Biochemist: Which surface of the target does this nanobody cover? The target is a bacterial Rieske domain-containing protein.

Target sequence: MDHVKMAHVSEFQEERYKTITLLGRHIGIFRRDDGSFFAVEISCKHQGANLLAGYHGGTIVACPRHYWQYDLESGHCLNHESVPLRHYGVRREGDDILVTITPVD

Starting nanobody: ELQLVESGGGLVQAGGSLTVSCAASGFTFGDVYMGWSRQAPGKERELVAGIRKDGKLIYADTVKGRFTISRDNAKNTLYLQMNSLKPEDTAMYYCARINLDSGTRKYKFYWGQGTQVTVSG

Predicted starting complex, target first:
Amino acid sequence: MDHVKMAHVSEFQEERYKTITLLGRHIGIFRRDDGSFFAVEISCKHQGANLLAGYHGGTIVACPRHYWQYDLESGHCLNHESVPLRHYGVRREGDDILVTITPVD
Amino acid sequence: ELQLVESGGGLVQAGGSLTVSCAASGFTFGDVYMGWSRQAPGKERELVAGIRKDGKLIYADTVKGRFTISRDNAKNTLYLQMNSLKPEDTAMYYCARINLDSGTRKYKFYWGQGTQVTVSG
């Protein structure tokens, strides 16, 4: 699976997330409390709005347009019948954080 | 037959506490995603507390620190303890079961009838 460096661990000291665009897809990279990382789509499955608009941390986000609510870590939509947000693989090489170029789930 | 029956709702003063319960039948707790959702008039239904399949608890930011979800697997009952209630917590509260439908690859929701919580003051 092809990986691309998209972040450095030092970027997650204050903010526990970073947003990236990869092949036209908007992705959030998140640091967990144990120091591990996950990467997930951040475009709402309803109409593509930015799920992190106004985000201040937390596991559950709500889309600002029609309040479609997601558990970011699991990808589950919590209040509408939807396909989940898709995950990208994350790998560390030293302090570099690499993300797969396509979803892994 | 799957059933979810909520109870314990009522009228409570702002700052007060209330516990709502959900009696489940037709399936066994333990390996399902369960939660409490609420819906106020004119608003979208929102999940406020959940127990993931792996047992991890999740809370919406609007209730974190005030609400506690728990379950009793022997009684097949889900609970939501609500403290420091505010008028904006007024809503119909629903017990929810969430499953992945393998046919459509969408998460499906099973709801009870709901129990009304009204916070005045």

Structural biologist: It covers strands bearing target Ile60, Tyr67, Gln69 and Asp71, and loop residues from Glu73 to Pro84. Numbering runs sequentially along each chain, without an antibody scheme. All structures and effects on binding here are computed predictions, not measurements.

Biochemist: Say we put Tyr33→Met, Arg52→Leu and Lys106→Phe into the binder. Gain, loss or no real change?

Structural biologist: A large predicted loss. In the starting binder, Tyr33 in CDR1 rests on target His76, Arg52 in CDR2 forms salt bridges with target Asp71 and Glu73, and Lys106 in CDR3 meets target Ser82 and Val83. Leucine cannot pair with those acids, which may help explain why this candidate cannot be reliably placed.

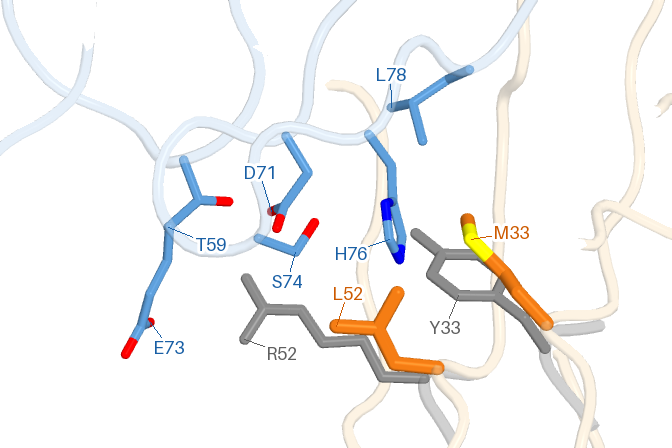
Binder Arg52→Leu and Tyr33→Met, old side chains gray and new ones orange, with target Asp71, Glu73 and His76 in blue. These views use one predicted model apiece and draw its polar contacts as dashes; the text counts only contacts that most of the models share.

Biochemist: Would Arg52→Lys, Tyr59→Leu and Tyr107→Arg make binding worse or better?

Structural biologist: Far worse, by prediction, with no dependable placement. Binder Tyr59 only grazes target Ile60, but Tyr107 in CDR3 hydrogen-bonds to target His76 and lies against it and Pro84. Losing that ring may matter, as may lysine's shorter reach.

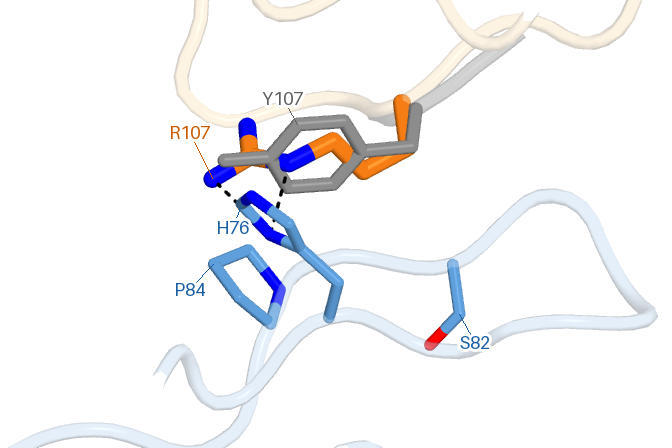
Binder Tyr107→Arg with target His76, Ser82 and Pro84.

Biochemist: Are Tyr33→Phe, Tyr59→Trp and Phe109→Gln deleterious?

Structural biologist: No, they are predicted to be advantageous, and this becomes the running best. In CDR3, Gln109 still lies along target Leu78, Asn79 and His80, while its amide adds hydrogen bonds to the backbone of target Cys77, His80 and Glu81. Binder Phe33 meets target Leu78, and the Trp59 backbone bonds to target Thr59. Any of these replacements could contribute.

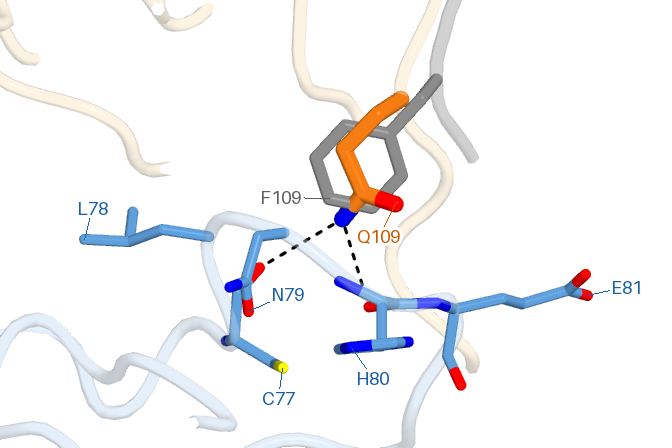
Binder Phe109→Gln with target Cys77 through Glu81.

Biochemist: Suppose we add Ile58→Pro, Lys106→Asn and Tyr107→Phe. Gain or loss?

Structural biologist: A large computed loss. Pro58 in CDR2 keeps target Ile60 and Asp71 but gives up Thr59 and Leu78, and binder Asn106 has no lasting contact. Phe107 loses target His76, Ser82 and Pro84, suggesting that tyrosine's hydroxyl helps seat CDR3.

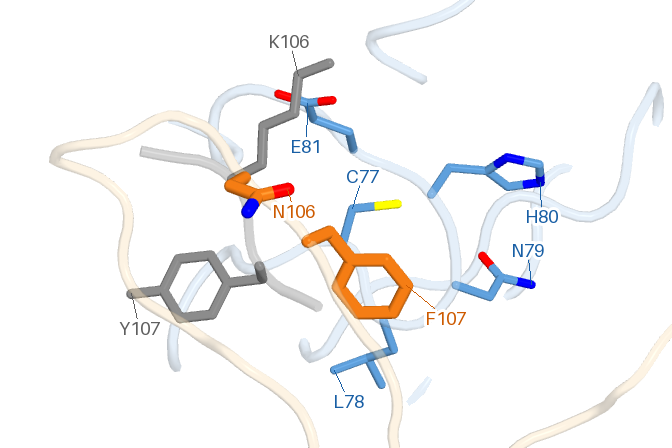
Binder Tyr107→Phe and Lys106→Asn with target Cys77 through Glu81, the old binder overlaid on the new pose.

Biochemist: Would Arg52→Gln with Arg105→Lys be worse or better?

Structural biologist: Far worse in the prediction, and the placement is uncertain. Binder Arg105 merely brushes target Val83, so removing Arg52's charge beside target Asp71 and Glu73 is the likelier cause.

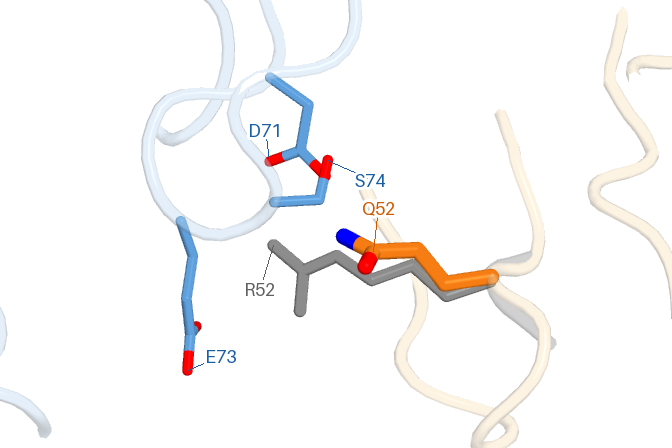
Binder Arg52→Gln overlaid on the earlier pose, with target Asp71, Glu73 and Ser74.

Biochemist: Do Ile58→Met, Tyr107→Leu and Gln109→Asn harm binding?

Structural biologist: Yes, the predicted harm is severe, leaving no trustworthy complex. Binder Ile58 normally nestles against target Thr59, Ile60, Asp71 and Leu78. Methionine changes that shape, leucine cannot hydrogen-bond to target His76, and asparagine may fall short of the target backbone.

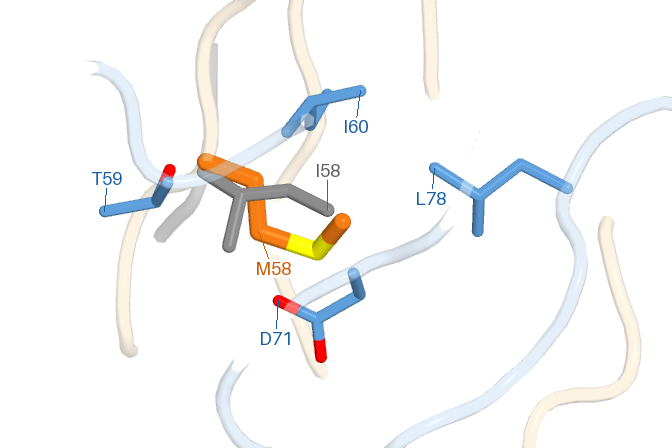
Binder Ile58→Met with target Thr59, Ile60, Asp71 and Leu78.

Biochemist: Say we introduce Thr104→Ile and Gln109→Tyr. Gain, loss or no change?

Structural biologist: A predicted loss. Binder Tyr109 bonds to the backbone of target Leu78 but forfeits glutamine's hydrogen bonds, and binder positions 104 and 108 no longer rest against target Glu81. The rigid ring may fit this loop less well.

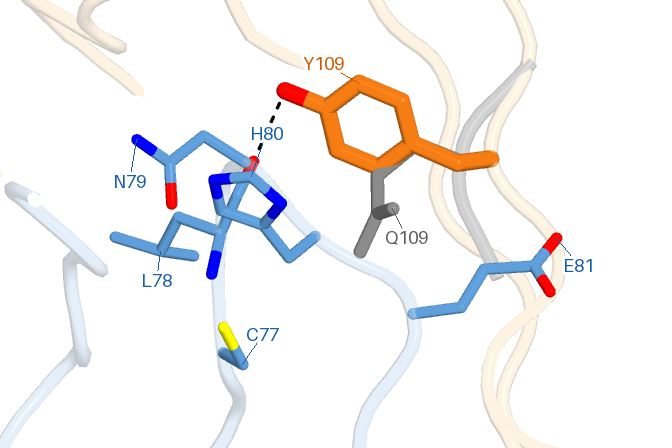
Binder Gln109→Tyr with target Cys77 through Glu81.

Biochemist: Would Ile98→Trp and Lys106→Gln leave it worse or better?

Structural biologist: Worse, as modelled. Trp98 in CDR3 trades packing against target Leu78 for a hydrogen bond to its backbone, while Gln106 retains only target Ser82. Binder Arg52, Ile58 and Tyr107 also shed contacts, perhaps because the bulky indole disturbs the fit.

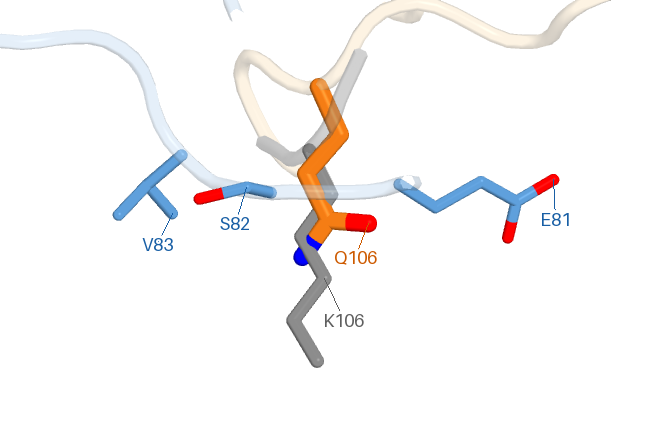
Binder Lys106→Gln with target Glu81, Ser82 and Val83.

Biochemist: Is Arg52→Gln with Trp59→Phe deleterious?

Structural biologist: Yes, strongly so by prediction, with no clear bound arrangement. Binder Trp59 bonds to target Thr59 through its backbone, which phenylalanine could also do. Suspicion again falls on losing Arg52's salt bridges.

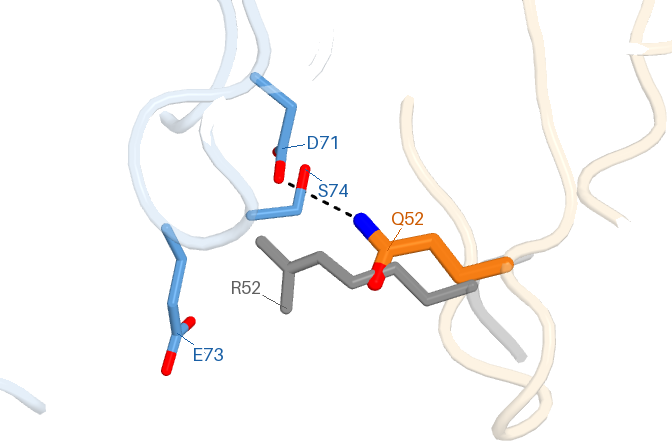
Binder Arg52→Gln with target Asp71, Glu73 and Ser74.

Biochemist: Take Phe33→Ile and Trp59→Ile. Gain or loss?

Structural biologist: A large predicted loss, without a reliable placement. Isoleucine may not reach target Leu78 as Phe33 does, and its branching at binder position 59 might disturb the backbone bond to target Thr59.

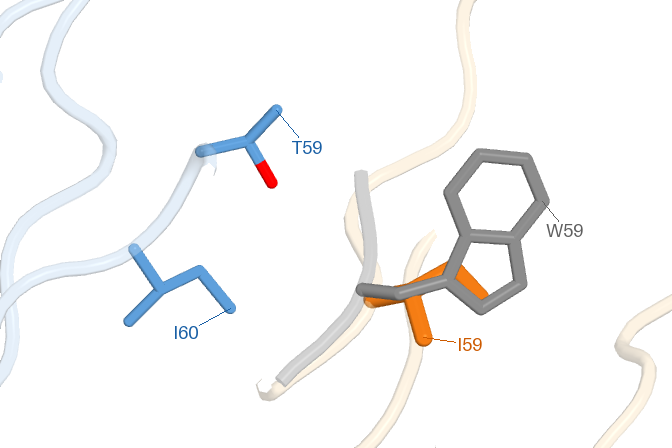
Binder Trp59→Ile with target Thr59 and Ile60.

Biochemist: Would Leu100→Phe, Arg105→Gly and Gln109→Leu make it worse or better?

Structural biologist: Neither: predicted binding is about the same, so the running best stands. Binder Leu109 loses glutamine's hydrogen bonds but still covers target Leu78, Asn79 and His80, suggesting those bonds are dispensable here. Binder positions 100 and 105 make little or no contact either way.

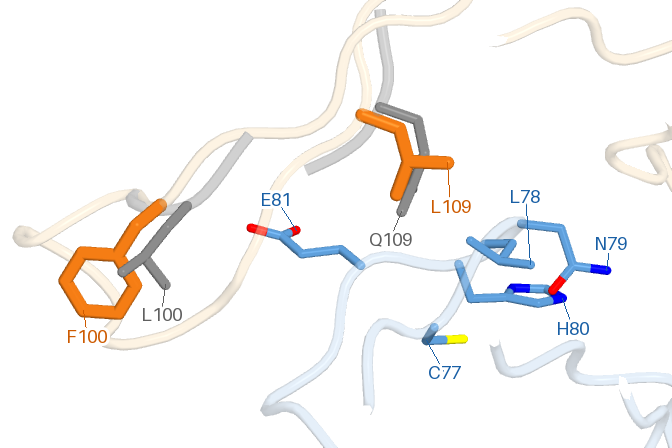
Binder Gln109→Leu and Leu100→Phe with target Cys77 through Glu81.

Biochemist: Are Trp59→Met, Lys106→Tyr and Gln109→Trp deleterious?

Structural biologist: Yes, the computed penalty is large, and the binder's position is unresolved. Tryptophan may crowd the target loop that Gln109 bonds to, while tyrosine removes a positive charge near target Glu81. Their effects cannot be separated from methionine's.

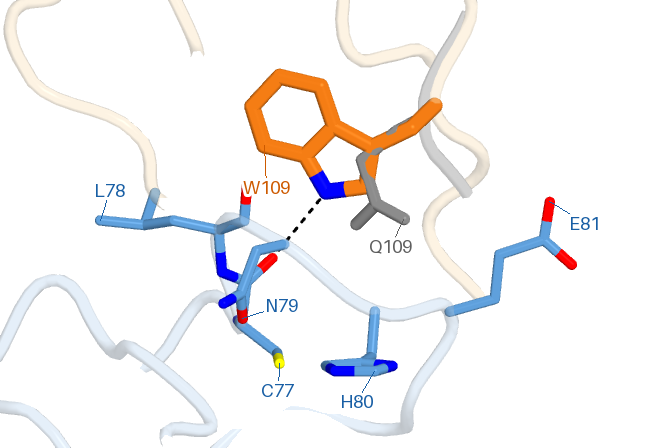
Binder Gln109→Trp with target Cys77 through Glu81.

Biochemist: Say we combine Leu100→Phe with Gln109→Thr. Gain, loss or no change?

Structural biologist: A predicted gain, making this the running best. Binder Thr109 exchanges glutamine's contacts for a hydrogen bond to the backbone of target Leu78. Binder Thr104 now bonds to target Glu81, and framework Trp111 meets target Asn79, possibly because the smaller threonine lets them approach. Phe100 has no stable target contact, though it could act indirectly.

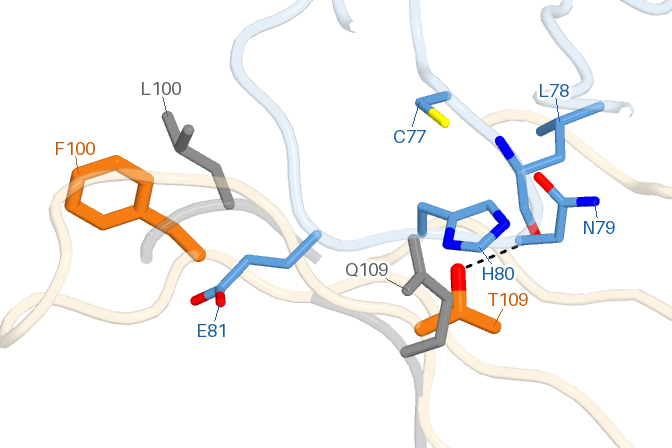
Binder Gln109→Thr and Leu100→Phe with target Cys77 through Glu81.

Biochemist: Would Lys56→Arg and Thr109→Leu be worse or better?

Structural biologist: Worse, by prediction. Like lysine, Arg56 in CDR2 pairs with target Glu73 while sitting near the positive target Arg32. Binder Leu109 lies against target Asn79, His80 and Glu81, but the hydrogen bonds from Thr109 and Thr104 disappear, which may outweigh that packing.

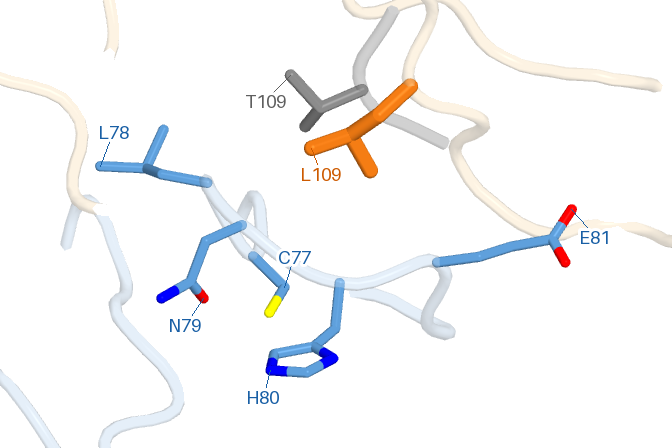
Binder Thr109→Leu with target Cys77 through Glu81.

Biochemist: Are Phe29→Ser, Lys56→Arg and Thr109→Leu together deleterious?

Structural biologist: No, they are computed to be advantageous, and all enter the running best. Only Ser29 distinguishes this from the previous candidate, yet this CDR1 position has no steady hold on the target before or after, so its effect is presumably indirect. Binder Val32 now meets target His76, and Leu109 adds a backbone hydrogen bond to target Glu81. Binder Arg52 trades its salt bridge with target Glu73 for a hydrogen bond to target Thr59.

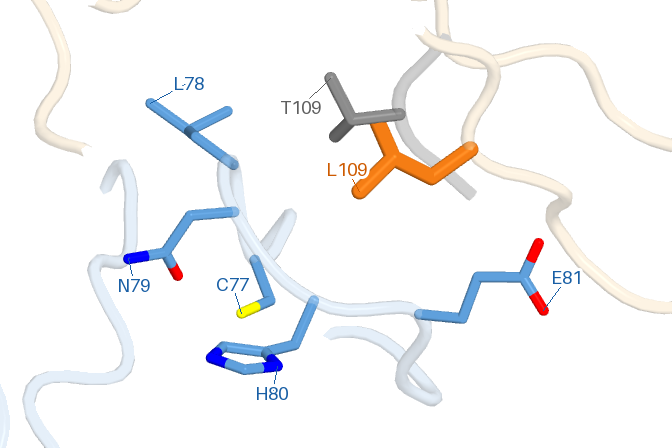
Binder Thr109→Leu with target Cys77 through Glu81.

Biochemist: Suppose we make Val32→Tyr and Arg56→Lys. Gain or loss?

Structural biologist: A large predicted loss. The binder shifts, with position 32 leaving target His76 and position 56 leaving target Glu73. Lysine forms that salt bridge in earlier candidates, so tyrosine's bulk is a plausible cause.

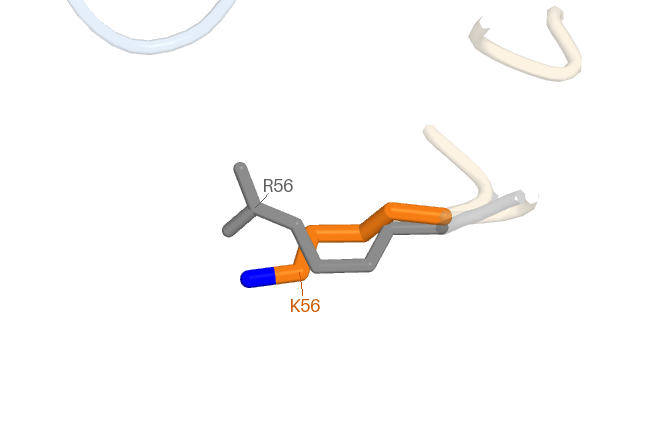
Binder Arg56→Lys, the old binder overlaid on the new pose, with no target residue near enough to draw.

Biochemist: Would Ile98→Trp, Lys108→Pro and Leu109→His make it worse or better?

Structural biologist: Far worse, by prediction, with no convincing placement. In the running best, binder Ile98 only skims target His76, Cys77 and Leu78, Lys108 rests on target Glu81, and Leu109 lies along target Asn79 through Glu81. Proline may distort the CDR3 backbone beside its hydrogen bond to target Glu81, and the two new rings may fit poorly, but no single replacement can be blamed.

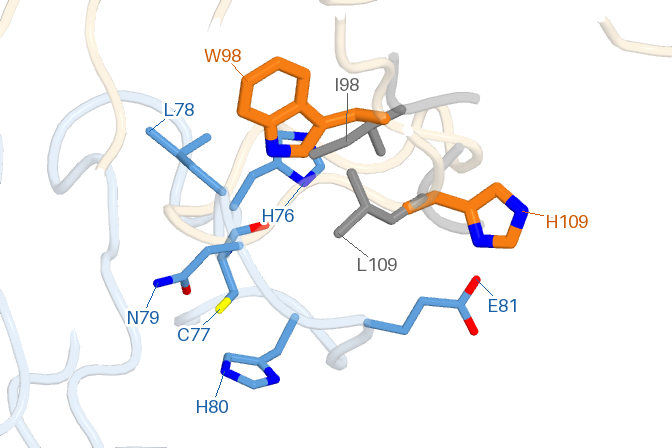
Binder Leu109→His and Ile98→Trp overlaid on the earlier pose, with target His76 through Glu81.

Biochemist: Are Ser29→Phe, Val32→Ala and Arg56→Lys deleterious?

Structural biologist: Yes, strongly, as modelled. Binder Lys56 keeps the salt bridge to target Glu73, and binder Arg52 and Lys108 gain salt bridges, but Ala32 misses target His76, the pose moves, and Trp111 leaves target Asn79. Alanine may be too small, and restoring Phe29 probably contributes.

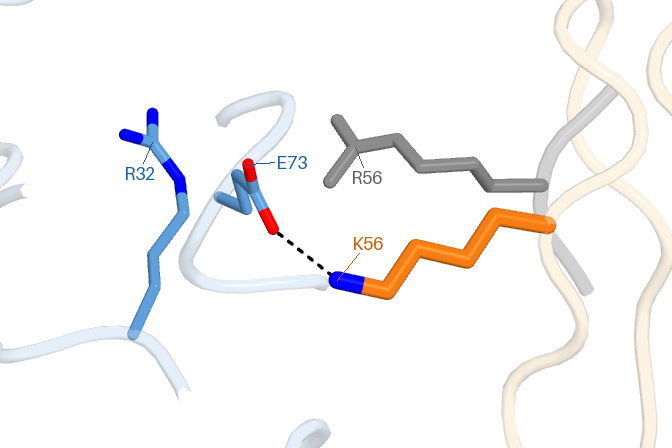
Binder Arg56→Lys with target Arg32 and Glu73.

Biochemist: Which design is best overall?

Structural biologist: The one that differs from the start by Phe29→Ser, Tyr33→Phe, Lys56→Arg, Tyr59→Trp, Leu100→Phe and Phe109→Leu. It is predicted to bind far better than the starting nanobody, and its interface is modelled with confidence.

Final nanobody: ELQLVESGGGLVQAGGSLTVSCAASGFTSGDVFMGWSRQAPGKERELVAGIRKDGRLIWADTVKGRFTISRDNAKNTLYLQMNSLKPEDTAMYYCARINFDSGTRKYKLYWGQGTQVTVSG

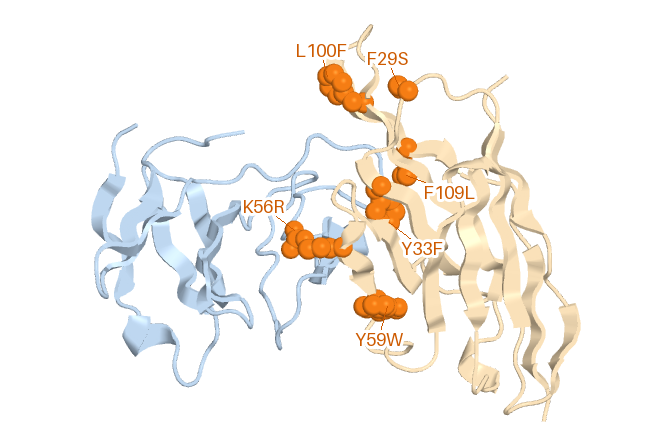
The whole final complex, target pale blue and binder pale orange, with side chains that differ from the start as orange spheres.

Biochemist: So what does this target want from a binder?

Structural biologist: The predictions favor positive side chains facing target Asp71 and Glu73, especially binder Arg52, supported by Arg56. They also favor close packing: binder Tyr107 against target His76 and Pro84, Val32 against target His76, Phe33 against target Leu78, and Ile58 against target Ile60. Binder framework residues 44 to 47 and Trp111 complete the interface around target Tyr67, Gln69 and Asn79.

At binder position 109, they favor a small or medium side chain such as threonine, glutamine or leucine, with the choice depending on the rest of the binder, including Ser29 outside the interface. They disfavor candidates that replace binder Arg52 or Tyr107, put an aromatic ring at 32, 98 or 109, or introduce proline at the interface, although each of those changes comes alongside other replacements.